Designing a minibinder for succinate dehydrogenase assembly factor 2

The site on this target, succinate dehydrogenase assembly factor 2 from Alphaproteobacteria, mixed aromatic and aliphatic side chains with acidic and basic ones, largely on helices. The chemical problem for a helical, 91-residue minibinder was to cover the nonpolar surface while leaving nearby charges with partners or access to water. All structures and outcomes here came from computation, and no affinity was measured.

Target sequence: MAEDLSRVQRLKYRAWRRGMRECDLVLGAFADVRLVGMSDAELDAFEALMEAPDDQLWTWILGTVEPDPEFAGPMLDQVIAFGREDLS

Starting binder: SAKHAIVDRLFERIIEVLQERGEENKDLDEEDVAKLVEFIASVYQRFREKGSFDDDNESKLREFAKEIASSKELRLFLNLFLIALQWAKNQ

Predicted complex (target, then binder):
Amino acid sequence: MAEDLSRVQRLKYRAWRRGMRECDLVLGAFADVRLVGMSDAELDAFEALMEAPDDQLWTWILGTVEPDPEFAGPMLDQVIAFGREDLS
Amino acid sequence: SAKHAIVDRLFERIIEVLQERGEENKDLDEEDVAKLVEFIASVYQRFREKGSFDDDNESKLREFAKEIASSKELRLFLNLFLIALQWAKNQ
Repeated sequence: MAEDLSRVQRLKYRAWRRGMRECDLVLGAFADVRLVGMSDAELDAFEALMEAPDDQLWTWILGTVEPDPEFAGPMLDQVIAFGREDLS
Repeated sequence: SAKHAIVDRLFERIIEVLQERGEENKDLDEEDVAKLVEFIASVYQRFREKGSFDDDNESKLREFAKEIASSKELRLFLNLFLIALQWAKNQ
């Protein structure tokens, strides 16, 4: 369990320290809430998503620009959905 | 507890980043930013004092969402706040 927590903890630190405050908040919050429940394959996908440029990632999260196909996929969909919780 | 620490971080960072964005992004309505900050801070303070929150906040959230409906960025901050609230309820 220390090894599992260590990977999750390192990914949380990386998510909160991207450099653009808006992306730090969204990915950091997502990591705090979601990563502990993820499989290794899902953690791999999240780690890969963190390679996306912050300024582009922010536009995808807001929905002002369509995601780059290179980063499109289930993990990005989860991050976008995380920021668009339905209030209805 | 460790789960309360996550909740504290979420609320504090949401408020901090929202305030900074409101100062930096001229497209955000300053009055709407201030209202959202006050609302989030008020709910967070009650959570710290009582260790829980009440359902009256949900009605207020729905009304507030109507007021900021045209701003994608403010809606994102509101949605992050709702997620923090949901996380807090489940603790």

Each round mutated the running best, initially the starting binder, and was compared with it.

1. The first round combined F39V and L82K. Binder F39, in helix 2, had no consistent contact with the target, while L82, in helix 4, lay against target L87. Predicted affinity fell sharply, and the complex could not be modelled reliably. A smaller residue at 39 may have loosened the binder's fold, or lysine may have disturbed the leucine contact; the two effects could not be separated.

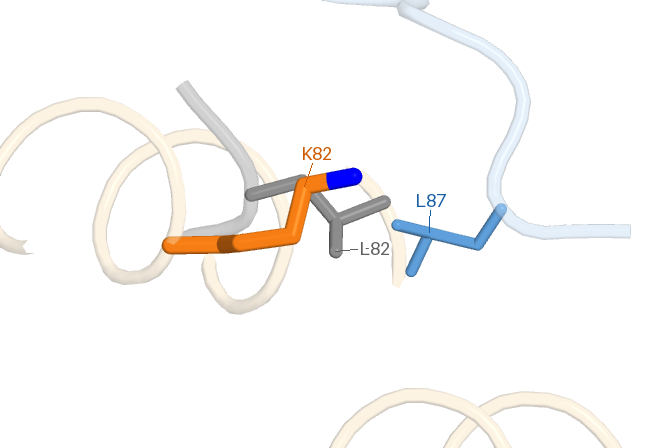
L82K near target L87, with the old side chain gray, the new one orange and the target's residues blue, as in all close-ups. Throughout, dashed lines are the polar contacts of just the one model drawn; only those that persist from model to model count as bonds in the text.

2. R9Y, R13M, E24V and L76F came next. In helix 1, binder R9 and R13 rested on target W16, R9 formed a salt bridge with target D32, and E24 formed one with target R21. In helix 4, L76 touched target W58, I61, L62 and G83. The variant scored far below the running best and had no dependable placement. Lost charge pairs and a bulky ring at 76 were both plausible causes.

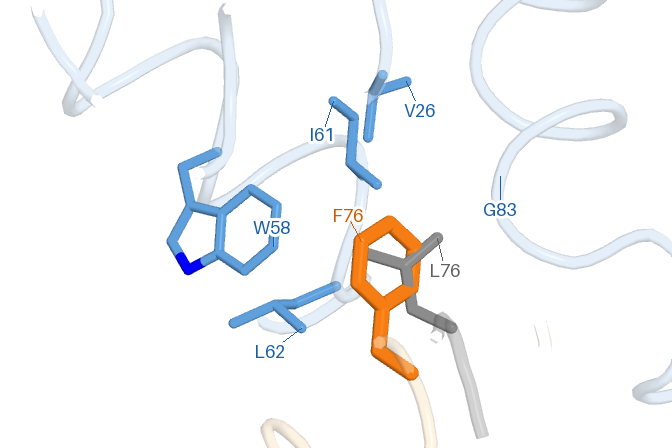
L76F with target V26, W58, I61, L62 and G83.

3. This round made R9I, L10M, L76I and L80M. Besides R9 and L76, it replaced binder L10, which touched target A29, and L80, which touched target L25 and F82. The set was predicted to be severely damaging, leaving the binding mode uncertain. Isoleucine could not preserve the salt bridge to target D32, and the leucine replacements, though still nonpolar, may have fitted less well.

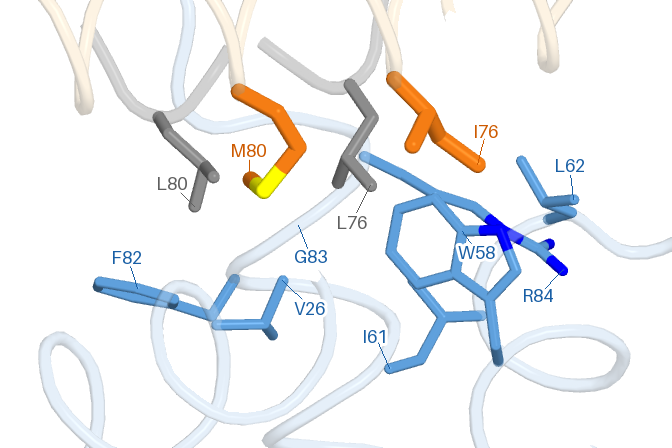
L76I and L80M with target V26, W58, I61, L62, F82, G83 and R84.

4. L76I was paired with L82E, changing the binder leucines that met the target's W58 patch and its L87. Predicted affinity was much lower, and no trustworthy complex emerged. Glutamate could have been repelled by target E85 and D86, near L87, while isoleucine's branch close to the backbone might have altered the fit at 76.

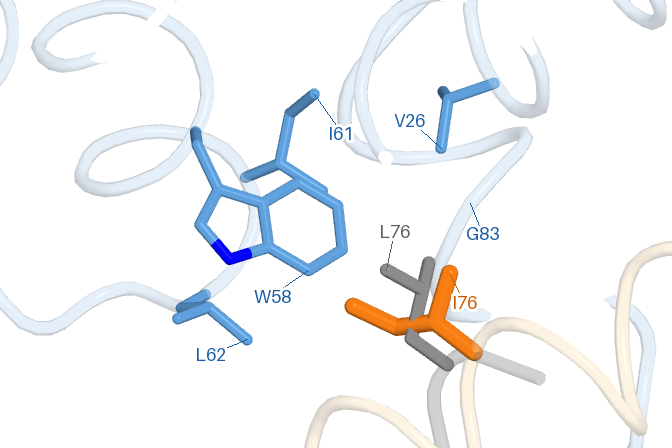
L76I with target V26, W58, I61, L62 and G83.

5. The mutations were R9K, L78V, L80G and L82H. Binder R9 had reached target W16 and D32, L78 and L82 had shared target L87, and L80 had covered target L25 and F82. Together they were predicted to impair binding greatly, and the binder's position was unresolved. Glycine was a natural suspect, since it removes a side chain and tends to destabilize helices, but it was not tested alone.

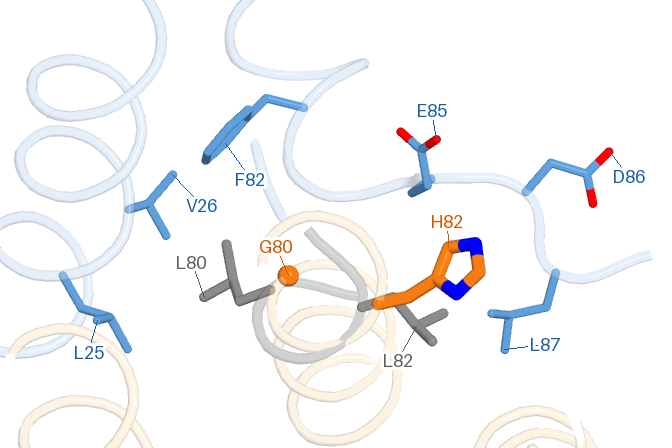
L80G and L82H laid onto the earlier design's pose, with target L25, V26, F82, E85, D86 and L87.

6. E20D and L76V each shortened a binder side chain. E20, in helix 1, had lain against target R21 and formed a salt bridge with it; L76 had touched target W58, I61, L62 and G83. The pair scored below the running best. D20 kept both interactions, V76 lost target L62, and binder L80 gained target V26. Reduced nonpolar coverage at 76 may have mattered in this setting, although the aspartate could also have contributed.

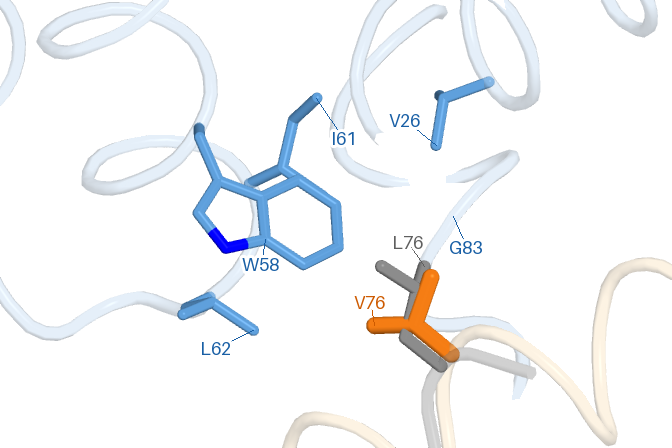
L76V with target V26, W58, I61, L62 and G83.

7. K72H and L76H put two histidines into helix 4. Binder K72 had hydrogen-bonded to the backbone of target G63, and L76 had occupied the patch around target W58. Predicted affinity fell steeply, with no credible arrangement of the two chains. A polar ring probably suited that nonpolar patch poorly, and the shorter side chain at 72 may have missed the backbone.

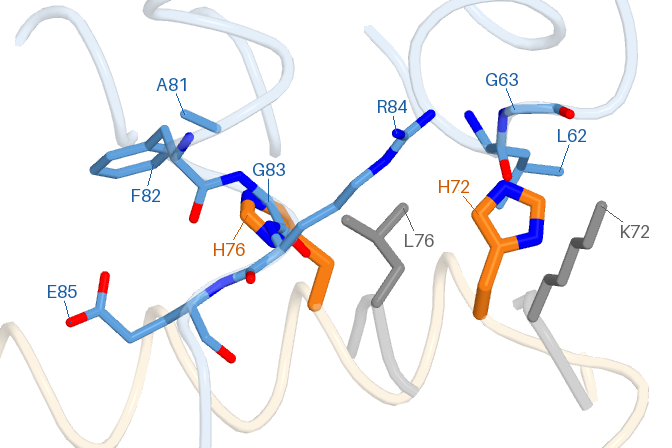
L76H and K72H laid onto the earlier design's pose, with target L62, G63, A81, F82, G83, R84 and E85.

8. E20Y, L76Y, L82V and W87R were tried together. The old binder residues had contacted target R21, the W58 patch, L87 and V33, respectively. The combination was predicted to be very damaging, and its docking was unreliable. Tyrosine may have crowded position 76, and arginine at 87 offered a charge where the target presented a valine.

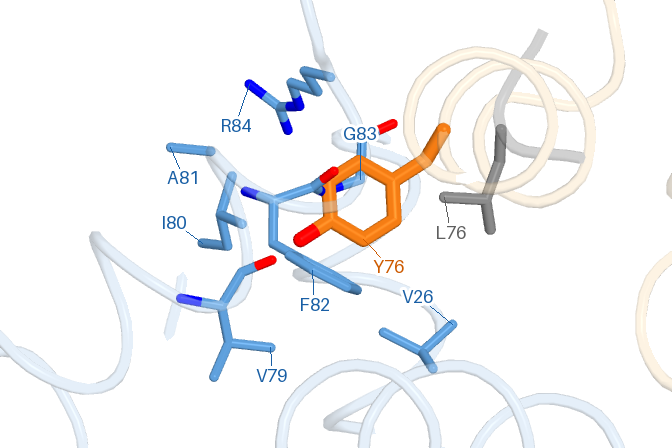
L76Y laid onto the earlier design's pose, with target V26, V79, I80, A81, F82, G83 and R84.

9. R9M and V17N both changed helix 1. Binder R9 had engaged target W16 and D32, while V17 had nestled against target R21, E22 and L25. The variant scored well below the running best and yielded no convincing complex. Methionine could not pair with the aspartate, and asparagine, which favors helices weakly, probably made a poor neighbor for target L25.

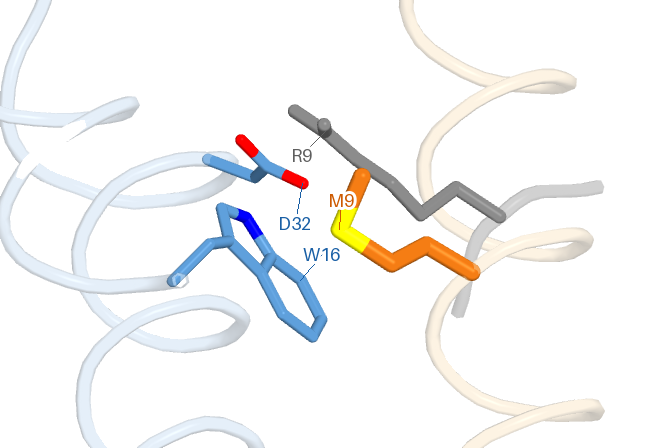
R9M laid onto the earlier design's pose, with target W16 and D32.

10. This round introduced R9G, L80F, L82V and I83M. Along with R9's contacts to target W16 and D32, it affected helix 4, where L80 met target L25 and F82, L82 met target L87, and I83 met target F82 and E85. Predicted affinity was far lower, and the interface could not be defined. Losing the arginine while reshaping three helix 4 residues may have disrupted both binding helices.

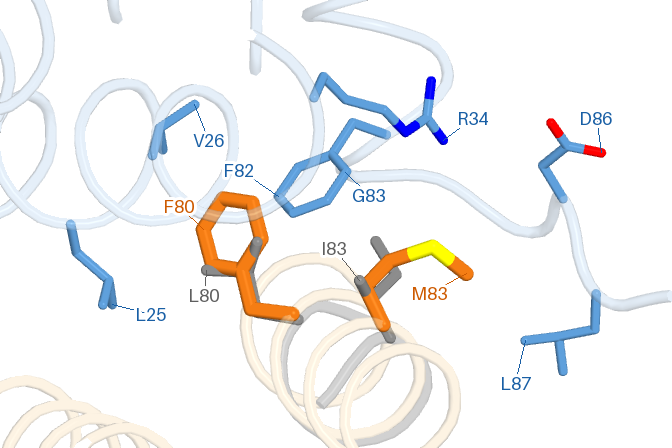
L80F and I83M with target L25, V26, R34, F82, G83, D86 and L87.

11. R9M returned with L10K, replacing the binder arginine at target W16 and D32 and the leucine at target A29. The pair was predicted to impair binding substantially. M9 had no persistent target contact, and K10 took over both W16 and the D32 salt bridge. Binder I6, R13 and L80 lost target D32, W16 and F82, respectively, although L80 gained V26. Moving the charge by one position apparently preserved the salt bridge at the expense of the surrounding fit.

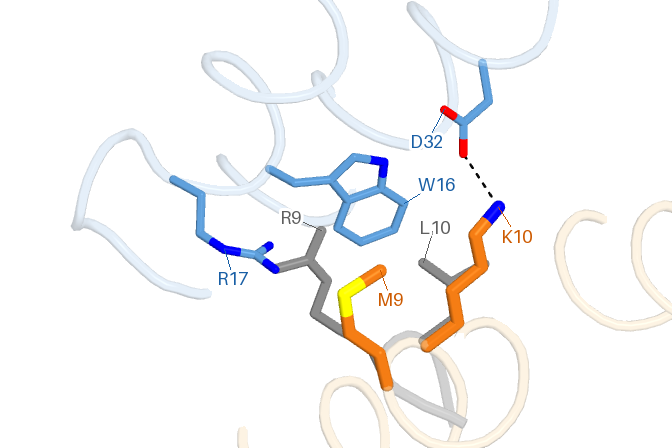
L10K and R9M, with the old binder laid onto the new pose, and target W16, R17 and D32.

12. The mutations were E20D, R21Y, I83N and W87F. Binder E20 had formed a salt bridge with target R21, and binder R21 one with target E22; I83 had touched target F82 and E85, and W87 target V33. Predicted affinity rose, and this became the running best. D20 still touched target R21 without the salt bridge, Y21 lay against target E22 and W58, N83 hydrogen-bonded to the backbone of target F82, and F87 retained V33. Binder R13 gained a salt bridge to target D24, while F77 and L80 reached target W58 and V26. Aromatic contact and a backbone hydrogen bond may have outweighed the lost charge pairs, but no mutation could be credited individually.

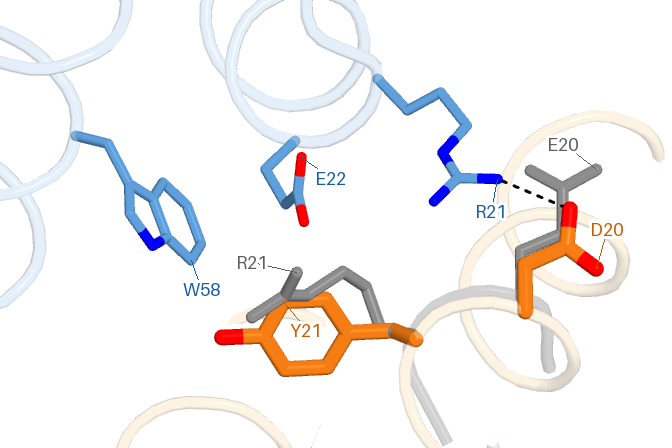
R21Y and E20D with target R21, E22 and W58.

13. K72P and R75I altered helix 4, where binder K72 now only grazed target L62 and R75 had no regular partner. They were predicted to be tolerated, with essentially no change, and were not carried forward. P72 likewise grazed L62, and I75 made no lasting contact. Both positions seemed peripheral, and proline is often easier to accommodate near a helix's beginning.

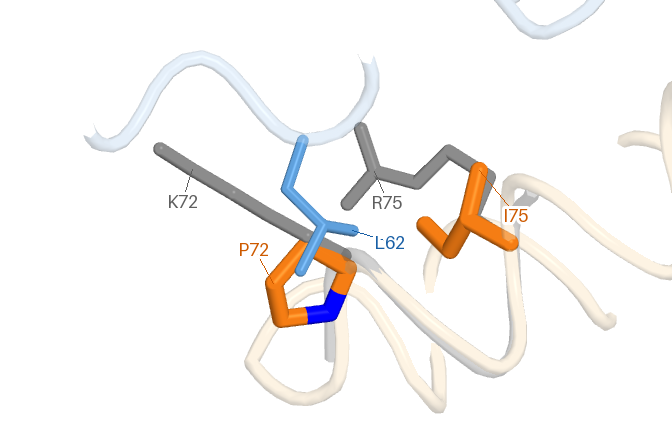
K72P and R75I with target L62.

14. D8E was combined with L82K. Binder D8, in helix 1, had no stable target contact, and L82 lay against target L87. The pair was predicted to improve binding and was kept in the new running best. E8 remained without a partner, while K82 still touched L87. Binder L10, A65 and L76 gained target W16, L87 and V26, respectively, as the R13 salt bridge to target D24 and the F77 contact with target W58 disappeared. Lysine's hydrocarbon stem could cover the leucine while its charge suited the acidic loop, and glutamate may have steadied helix 1. The first round's result therefore probably reflected F39V or the earlier background.

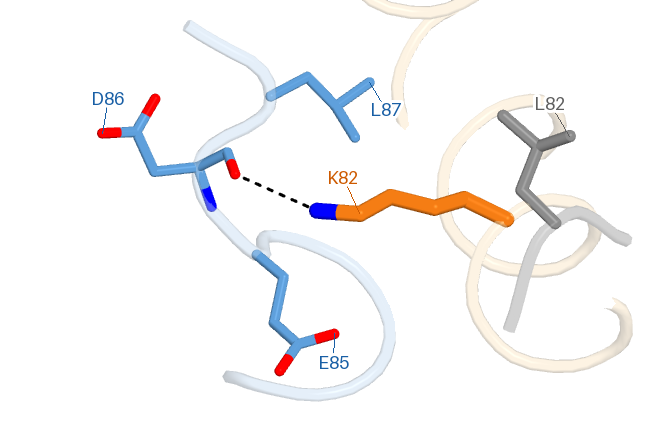
L82K with target E85, D86 and L87.

15. E24R and L76V followed. Binder E24 had formed a salt bridge with target R21, and L76 now touched target V26, W58, I61 and G83. Predicted affinity was higher, so both mutations entered the running best. R24 paired with target E22, V76 kept all its predecessor's partners except V26, and binder Y21 gained a hydrogen bond to target W58. Reversing the charge restored a partner for E22, which may have helped. Unlike in round 6, valine was part of a favorable change, suggesting that its effect depended on the other mutations.

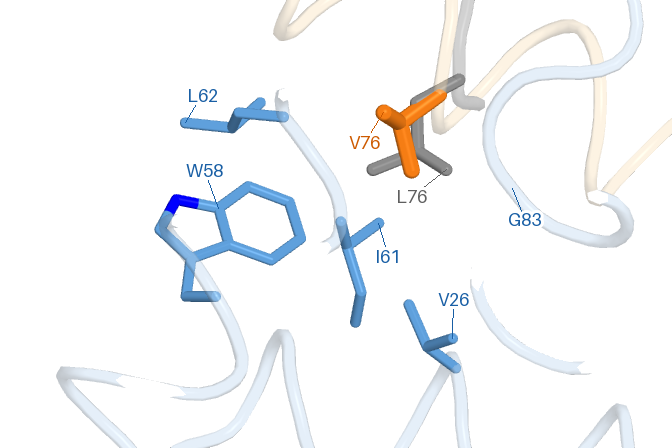
L76V with target V26, W58, I61, L62 and G83.

16. R13K and L61I were conservative exchanges. Binder R13 rested on target W16, and L61, in helix 3, only brushed target L87. The variant scored about level with the running best, which was retained. K13 and I61 made the same contacts as before, suggesting that either long basic side chain could cover the tryptophan.

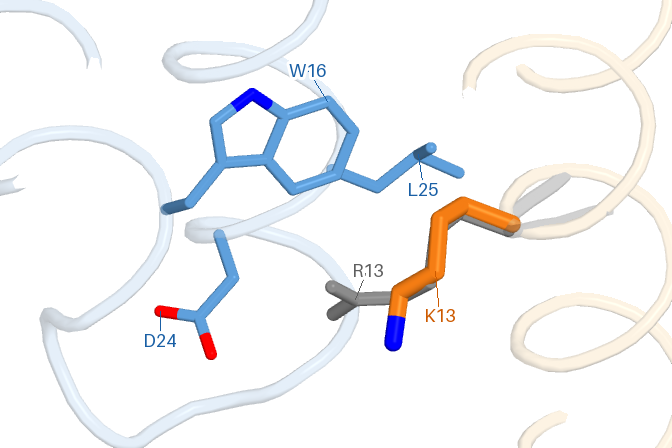
R13K with target W16, D24 and L25.

The overall best was the round 15 design, carrying D8E, E20D, R21Y, E24R, L76V, L82K, I83N and W87F. It scored far above the starting binder, and its interface was predicted with confidence.

Final binder: SAKHAIVERLFERIIEVLQDYGERNKDLDEEDVAKLVEFIASVYQRFREKGSFDDDNESKLREFAKEIASSKELRVFLNLFKNALQFAKNQ

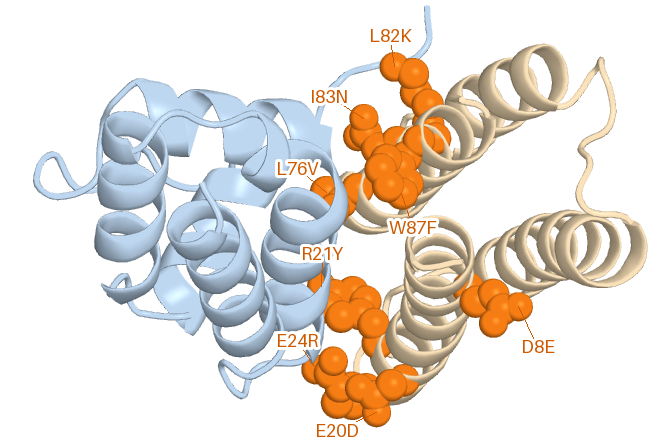
The whole final complex, with the target pale blue, the binder pale orange and side chains that differ from the start as orange spheres.

The predictions favored a nonpolar center carried by binder helices 1 and 4: L10 against target W16 and A29, I14, V17 and F77 around target L25, and L80 against target L25, V26 and F82. Position 76 suited leucine or, in the later background, valine beside target W58 and I61. Aromatic residues served at 21, against target W58, and at 87, against target V33.

Around that center, the predictions favored arginine at binder positions 9 and 24 for target D32 and E22, and a long basic residue at 13 over target W16. Binder N79 and N83 supplied hydrogen bonds to the target backbone around G83, and N83 also reached target R34. Binder A65, L78 and K82 enclosed target L87.

The changes to avoid were replacing binder R9 or L80, putting a ring or isoleucine at 76, and introducing polar residues at 10 or 17. Every variant with one of these scored far lower, but each carried other mutations too, so these cautions remained inferences.